# Substitutions in a nanobody against an Actinomycetes response regulator

Target, a response regulator transcription factor or one domain of it: MGAGRRVIDPELAMSAWEIGDNPLTRREVEVLGLVAAGAETGQIATATNLSVGTVRNYLTTIVNKLGARNRIDALRTARENGWL

Starting nanobody: DVQLVESGGGLVQAGGSLRLSCAASGFLSGVLIEYWGRQAPGKGREWVSGILLRNGRTAYASSVKGRFTISRDNAKNTLYLQMNNLKPEDTALYYCVKLVLRGDEDGSNLRVKYYWGQGTQVTVSS

A model of the two together, with the target as the first chain:
């Protein structure tokens, strides 16, 4: 009889590791969401109260976090997973 | 489910003004971003203006800056676009979008849901 402790079979364990929360922070979702809306980097900087350079750094971080090749690929990946 | 409905479009002469509204059929919490886009006949979608809900800051496409003002009424959860000094090139279907943060009751598995309106036509004659 089990002790009530959670036991993850291999298939569920893979899903649990992939289900580890949205990899994007709230601010990263805000930045990427404005990109998806069609805002240019300067307009994103204005809306977020960040410098253009900082917005570009956010976008680079997002691309790297998602394992994407570029911004377009990052948008697709985030949308497919519901992160955006 | 909640639906967005735009209103306030119509036919106006160049130099005129219109005020667009975007009302939700029910209450939405967790909104991150609200924005207006437009699509002219035979053209792609163009971002017009947006509000980031966390800080209330706004931004505008360069083509409309100084002429359009985005705002919202928090009590009514309604988004507005005041359009002044309208030009023929502003002719388009205007639509609102709301990006809403959703998660499980314990705050895990955060996801974003989009709400779209069907749009309201703005036609500016010379």
């Amino acid at each position: 009889m089990g002790a009530g402790r959670r036991v993850i079979d291999p298939e569920l364990a893979m899903s649990a590791w992939e289900i580890g929360d949205n990899p994007l922070t709230r601010r990263e979702v805000e930045v990427l969401g404005l990109v998806a809306a069609g805002a240019e980097t300067g307009q994103i900087a204005t809306a977020t109260n960040l410098s253009v350079g900082t917005v570009r750094n956010y976008l680079t971080t997002i691309v790297n976090k998602l394992g994407a090749r570029n911004r377009i690929d990052a948008l697709r990946t985030a949308r497919e997973n519901g992160w955006l | 489910d909640v639906q967005l409905v735009e209103s306030g479009g119509g036919l106006v002469q160049a130099g005129g003004s219109l005020r667009l509204s975007c009302a939700a059929s029910g209450f939405l919490s967790g909104v991150l971003i609200e924005y207006w886009g437009r699509q002219a006949p035979g053209k792609g979608r163009e971002w017009v203006s947006g509000i980031l809900l966390r800080n209330g800051r706004t931004a505008y496409a360069s083509s409309v800056k100084g002429r359009f003002t985005i705002s919202r009424d928090n009590a009514k959860n309604t988004l507005y676009l005041q359009m002044n000094n309208l030009k023929p090139e502003d002719t388009a279907l205007y639509y609102c979008v709301k990006l809403v943060l959703r998660g499980d009751e314990d705050g895990s598995n955060l996801r974003v849901k989009y709400y779209w309106g069907q749009g309201t036509q703005v036609t500016v004659s010379s």

Residues are numbered sequentially along each chain. In the starting model, the nanobody's CDR1 lay on the target helix bearing E30, G33, L34 and A37. CDR2 reached from R27 and E30 to the stretch Q43 to N49, while CDR3 met D21, N22 and the tail, N81 to L84. All structures and binding effects were computed by structure prediction rather than measured.

Mutant 1. R57->K was predicted to bind far worse than the running best, the starting design. In CDR2, R57 had hydrogen-bonded to the backbone of target T46 and lain against A47 and N49. The mutant could not be placed reliably. Lysine kept the charge, so the reach or flat guanidinium group of arginine probably mattered.

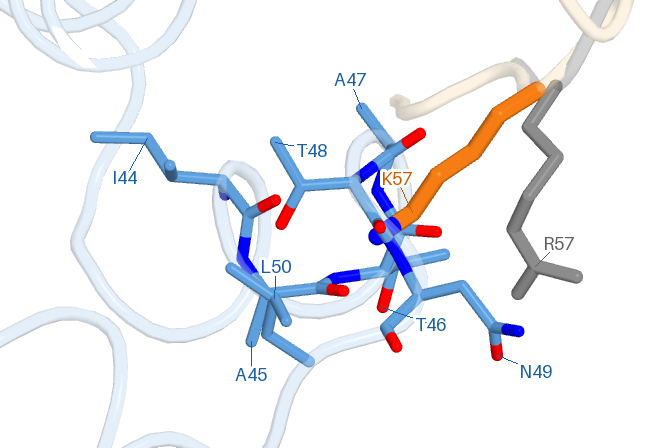
R57->K overlaid on the earlier pose near target T46, A47 and N49, with the old side chain gray, the new one orange and target residues blue. Throughout, dashed lines are the polar contacts of just the one model drawn; the text goes by what most predictions agree on, which may be fewer bonds.

Mutant 2. L99->A seemed to diminish predicted affinity sharply, leaving no dependable pose. This CDR3 leucine had only grazed target G33 and L84, too little contact to explain the loss. It may have supported the loop itself.

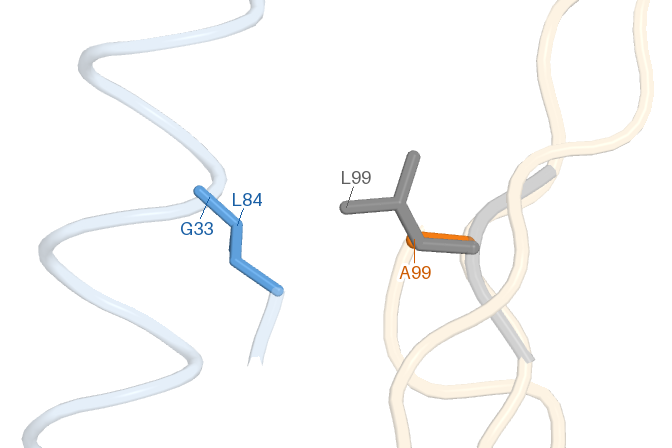
L99->A overlaid on the earlier pose, with target G33 and L84.

Mutant 3. With L110->S/R111->T, the modelled interaction lost much of its strength and its geometry became uncertain. In CDR3, L110 had made a backbone hydrogen bond to target N22, while R111 had bonded to the N81 backbone and rested on G82 and W83. Smaller polar residues would cover less surface, but the substitutions could not be judged separately.

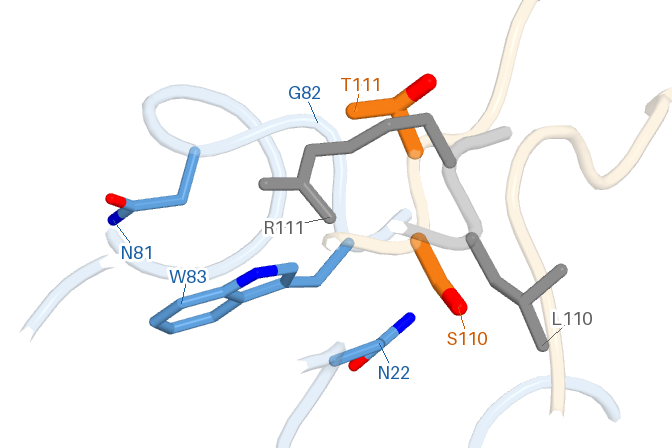
L110->S/R111->T overlaid on the earlier pose, with target N22, N81, G82 and W83.

Mutant 4. R54->F was predicted to associate far less readily than the running best, and no clear complex emerged. R54 of CDR2 had lain against target R27, despite their like charges, and formed a salt bridge with E30. Phenylalanine would remove that repulsion but could not pair with the glutamate, apparently a poor trade.

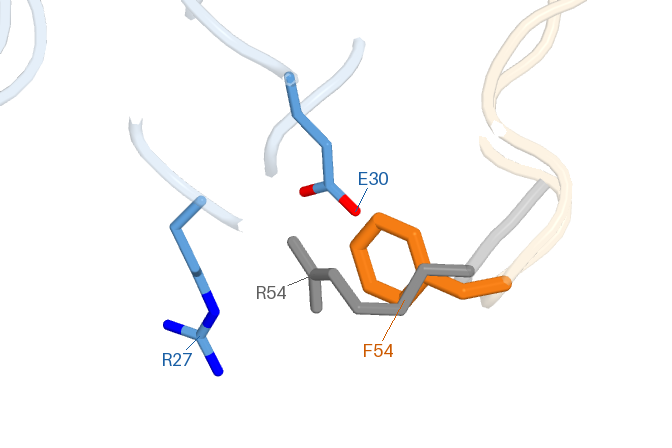
R54->F overlaid on the earlier pose, with target R27 and E30.

Mutant 5. When the binder carried Y35->R, its predicted affinity fell steeply and its placement was unresolved. The CDR1 tyrosine had covered target A37. A flexible, charged side chain was presumably a poor partner for that small nonpolar patch.

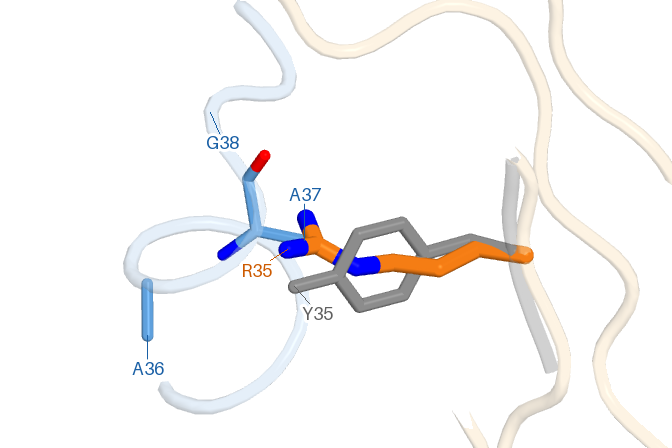
Y35->R overlaid on the earlier pose, with target A36, A37 and G38.

Mutant 6. I33->T was a far worse predicted binder than the running best, with no trustworthy pose. I33 of CDR1 had nestled against target E30, G33 and L34, where the glycine leaves room on the helix face. Threonine is also branched, but it is smaller and polar, and probably filled that space poorly.

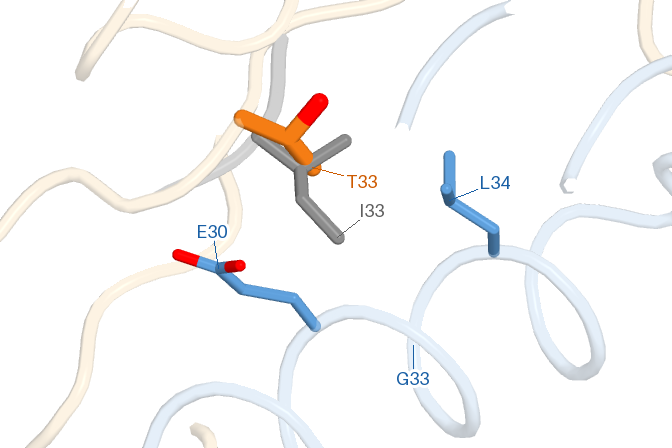
I33->T overlaid on the earlier pose, with target E30, G33 and L34.

Mutant 7. R111->I seemed to weaken modelled binding greatly, and the binder found no settled position. An isoleucine side chain could not replace the hydrogen bond to the target N81 backbone, and may have been too short to span G82 and W83. Losing this arginine was therefore costly even with L110 intact.

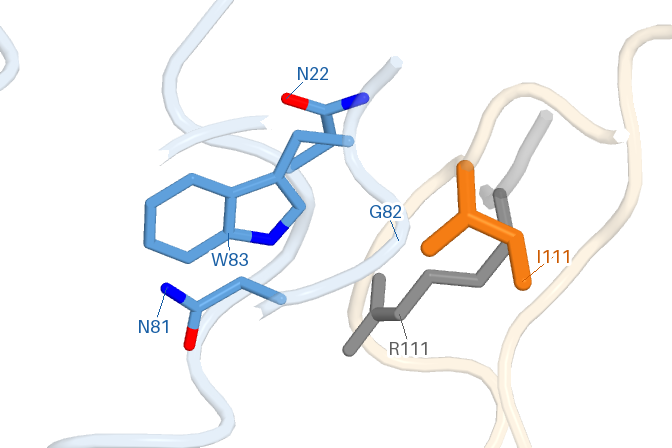
R111->I overlaid on the earlier pose, with target N22, N81, G82 and W83.

Mutant 8. With L110->R/K113->V, the predicted interaction kept about the strength of the running best, and neither substitution was retained. Position 110 exchanged its backbone hydrogen bond to target N22 for one to D21, and the arginine lay against W17 and G20. Position 113 made no stable target contact as either residue, while binder L32 gained contact with target V29 and E30. Leucine was evidently not essential at 110, at least alongside V113.

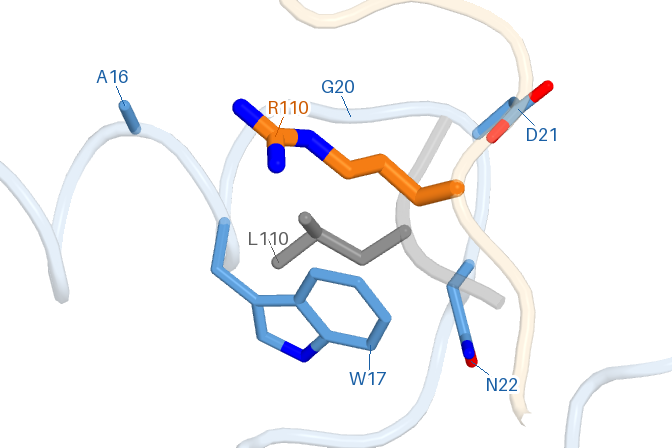
L110->R with target W17, G20, D21 and N22, the old binder overlaid on the new pose.

Mutant 9. R54->K was predicted to associate far less readily than the running best and could not be positioned with confidence. Lysine could in principle have kept the salt bridge to target E30. Together with the phenylalanine result, this suggested a need for arginine's geometry as well as its charge.

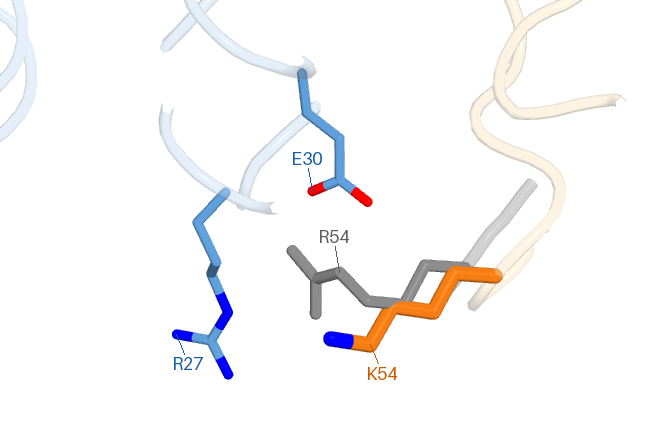
R54->K overlaid on the earlier pose, with target R27 and E30.

Mutant 10. When the binder carried I33->S/Y114->W, its predicted affinity dropped sharply and no convincing pose remained. Serine removed most of the bulk that had met target E30, G33 and L34, while tryptophan enlarged the CDR3 ring that had rested on L84. Given the threonine result, S33 might have been enough to cause the loss, so the effect of W114 stayed unknown.

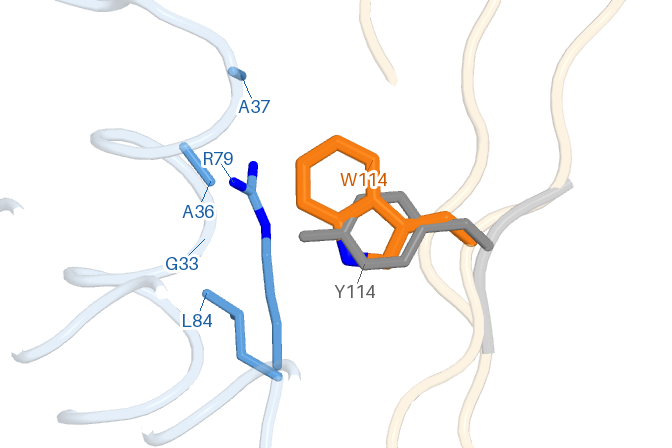
Y114->W overlaid on the earlier pose, with target G33, A36, A37, R79 and L84.

Mutant 11. Y35->W was about as good a predicted binder as the running best and was not carried forward. Tryptophan covered target A37 as tyrosine had. Set against the arginine result, this suggested that an aromatic face was what counted, with no benefit from a larger ring.

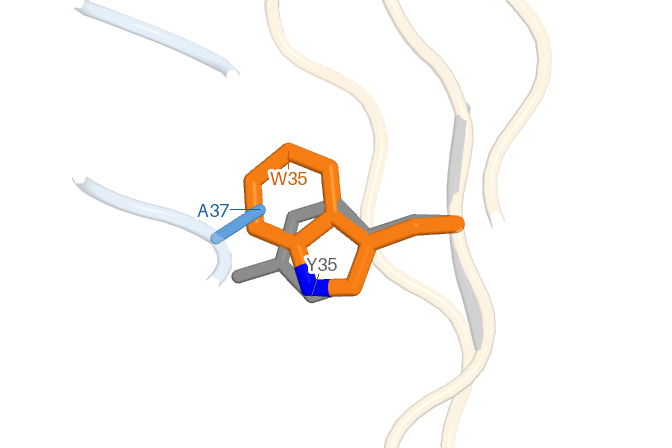
Y35->W with target A37, the old binder overlaid on the new pose.

Mutant 12. T58->S seemed to enhance predicted affinity and became the running best. Both threonine and serine at this CDR2 position only brushed target T46 and A47, so the contacts did not explain the gain.

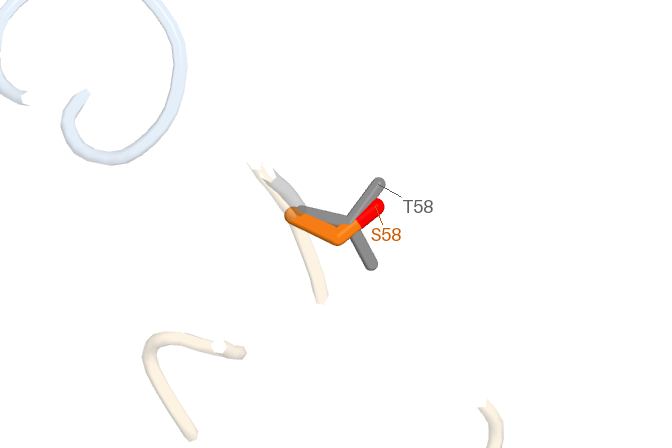
T58->S with the old binder overlaid on the new pose, and no target residue near enough to draw.

Mutant 13. With S108->P added, the modelled interaction gained strength, and this mutant became the running best. The CDR3 serine had hardly reached target D21, whereas proline lay against it and formed a backbone-to-backbone hydrogen bond with N22. The pose shifted toward target R26, which gained packing from binder L101, a salt bridge from E105 and a hydrogen bond to its backbone from D106. In exchange, binder L101 and L110 left target W17, and R111 lost a salt bridge to D21. Proline may have stiffened the loop in a shape suited to R26.

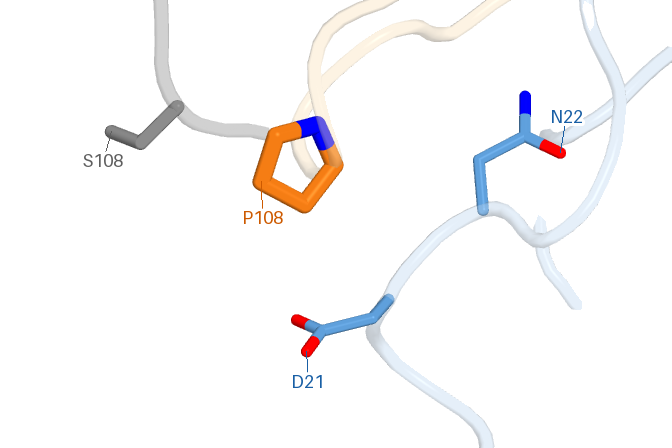
S108->P with target D21 and N22, the old binder overlaid on the new pose.

Mutant 14. A59->H was predicted to associate far less readily than the running best, with no well-defined complex. The CDR2 alanine had fitted against target Q43 and T46, where an imidazole ring probably had too little room.

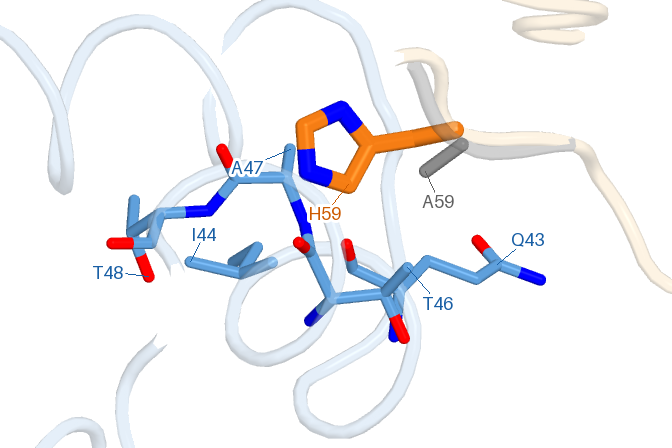
A59->H overlaid on the earlier pose, with target Q43, T46 and A47.

Mutant 15. When the binder carried S29->P/Y114->D, its predicted affinity rose, and both substitutions were kept. Position 29 in CDR1 made no lasting target contact before or after. Position 114 traded packing on target L84 for a salt bridge with R79, while binder E105 lost its bridge to target R26. The new charge pair was a plausible cause, but an effect of proline on CDR1 could not be excluded.

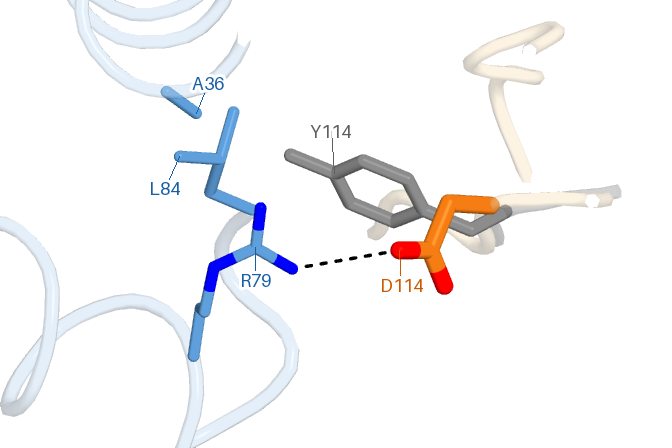
Y114->D with target A36, R79 and L84.

Mutant 16. R57->Q was a far worse predicted binder than the running best. Glutamine still touched target A47 but lost the hydrogen bond to the T46 backbone and the contact with N49. The pose shifted: binder L32 left target E30, and L101 and D106 lost their contacts with R26. Gains between binder W47 and target Q43, L101 and W17, and R111 and D21 did not compensate. As with lysine, the result pointed to arginine as an anchor for CDR2.

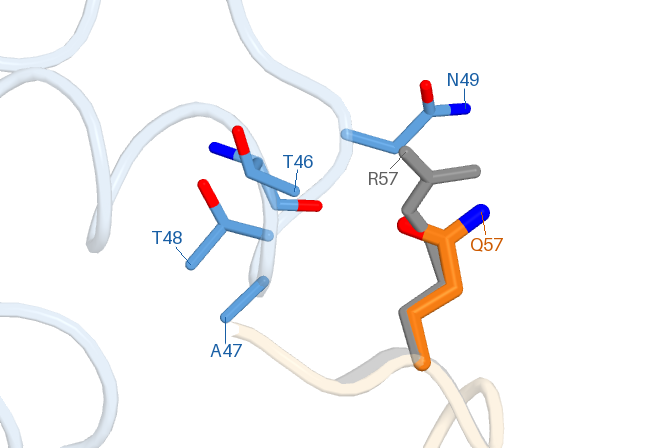
R57->Q with target T46, A47 and N49, the old binder overlaid on the new pose.

The best design overall carried S29->P/T58->S/S108->P/Y114->D. It was predicted to bind far better than the start, with a confidently modelled interface.

Final sequence: DVQLVESGGGLVQAGGSLRLSCAASGFLPGVLIEYWGRQAPGKGREWVSGILLRNGRSAYASSVKGRFTISRDNAKNTLYLQMNNLKPEDTALYYCVKLVLRGDEDGPNLRVKDYWGQGTQVTVSS

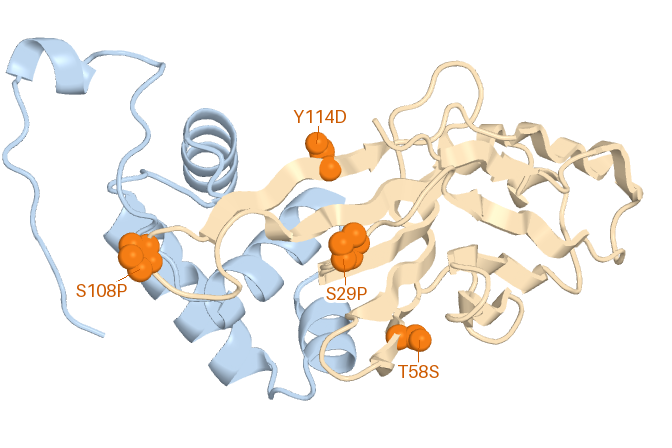
The final complex, with the target pale blue, the binder pale orange and the side chains that differ from the start as orange spheres.

For this target, the predictions favor a nonpolar centre flanked by arginines. The centre calls for isoleucine at binder position 33 against target G33 and L34, an aromatic ring at 35 over A37, and leucine at 99. Around it, binder R54 pairs with target E30, R57 bonds to the T46 backbone, and R111 lies along G82 and W83, bonding to the G20 backbone in the final model.

In CDR3, they favor proline at 108 beside target D21 and N22, with L101 and D106 on R26 and V112 bonded backbone to backbone with G82. Aspartate at 114 appears to suit target R79, though it was tested only alongside P29. Serine at 58 is preferred for reasons that remain unclear.

They argue against replacing those three arginines, even with lysine at 54 or 57. They also disfavor small polar residues at 33, arginine at 35, shortening L99, and bulk at 59 against target Q43 and T46.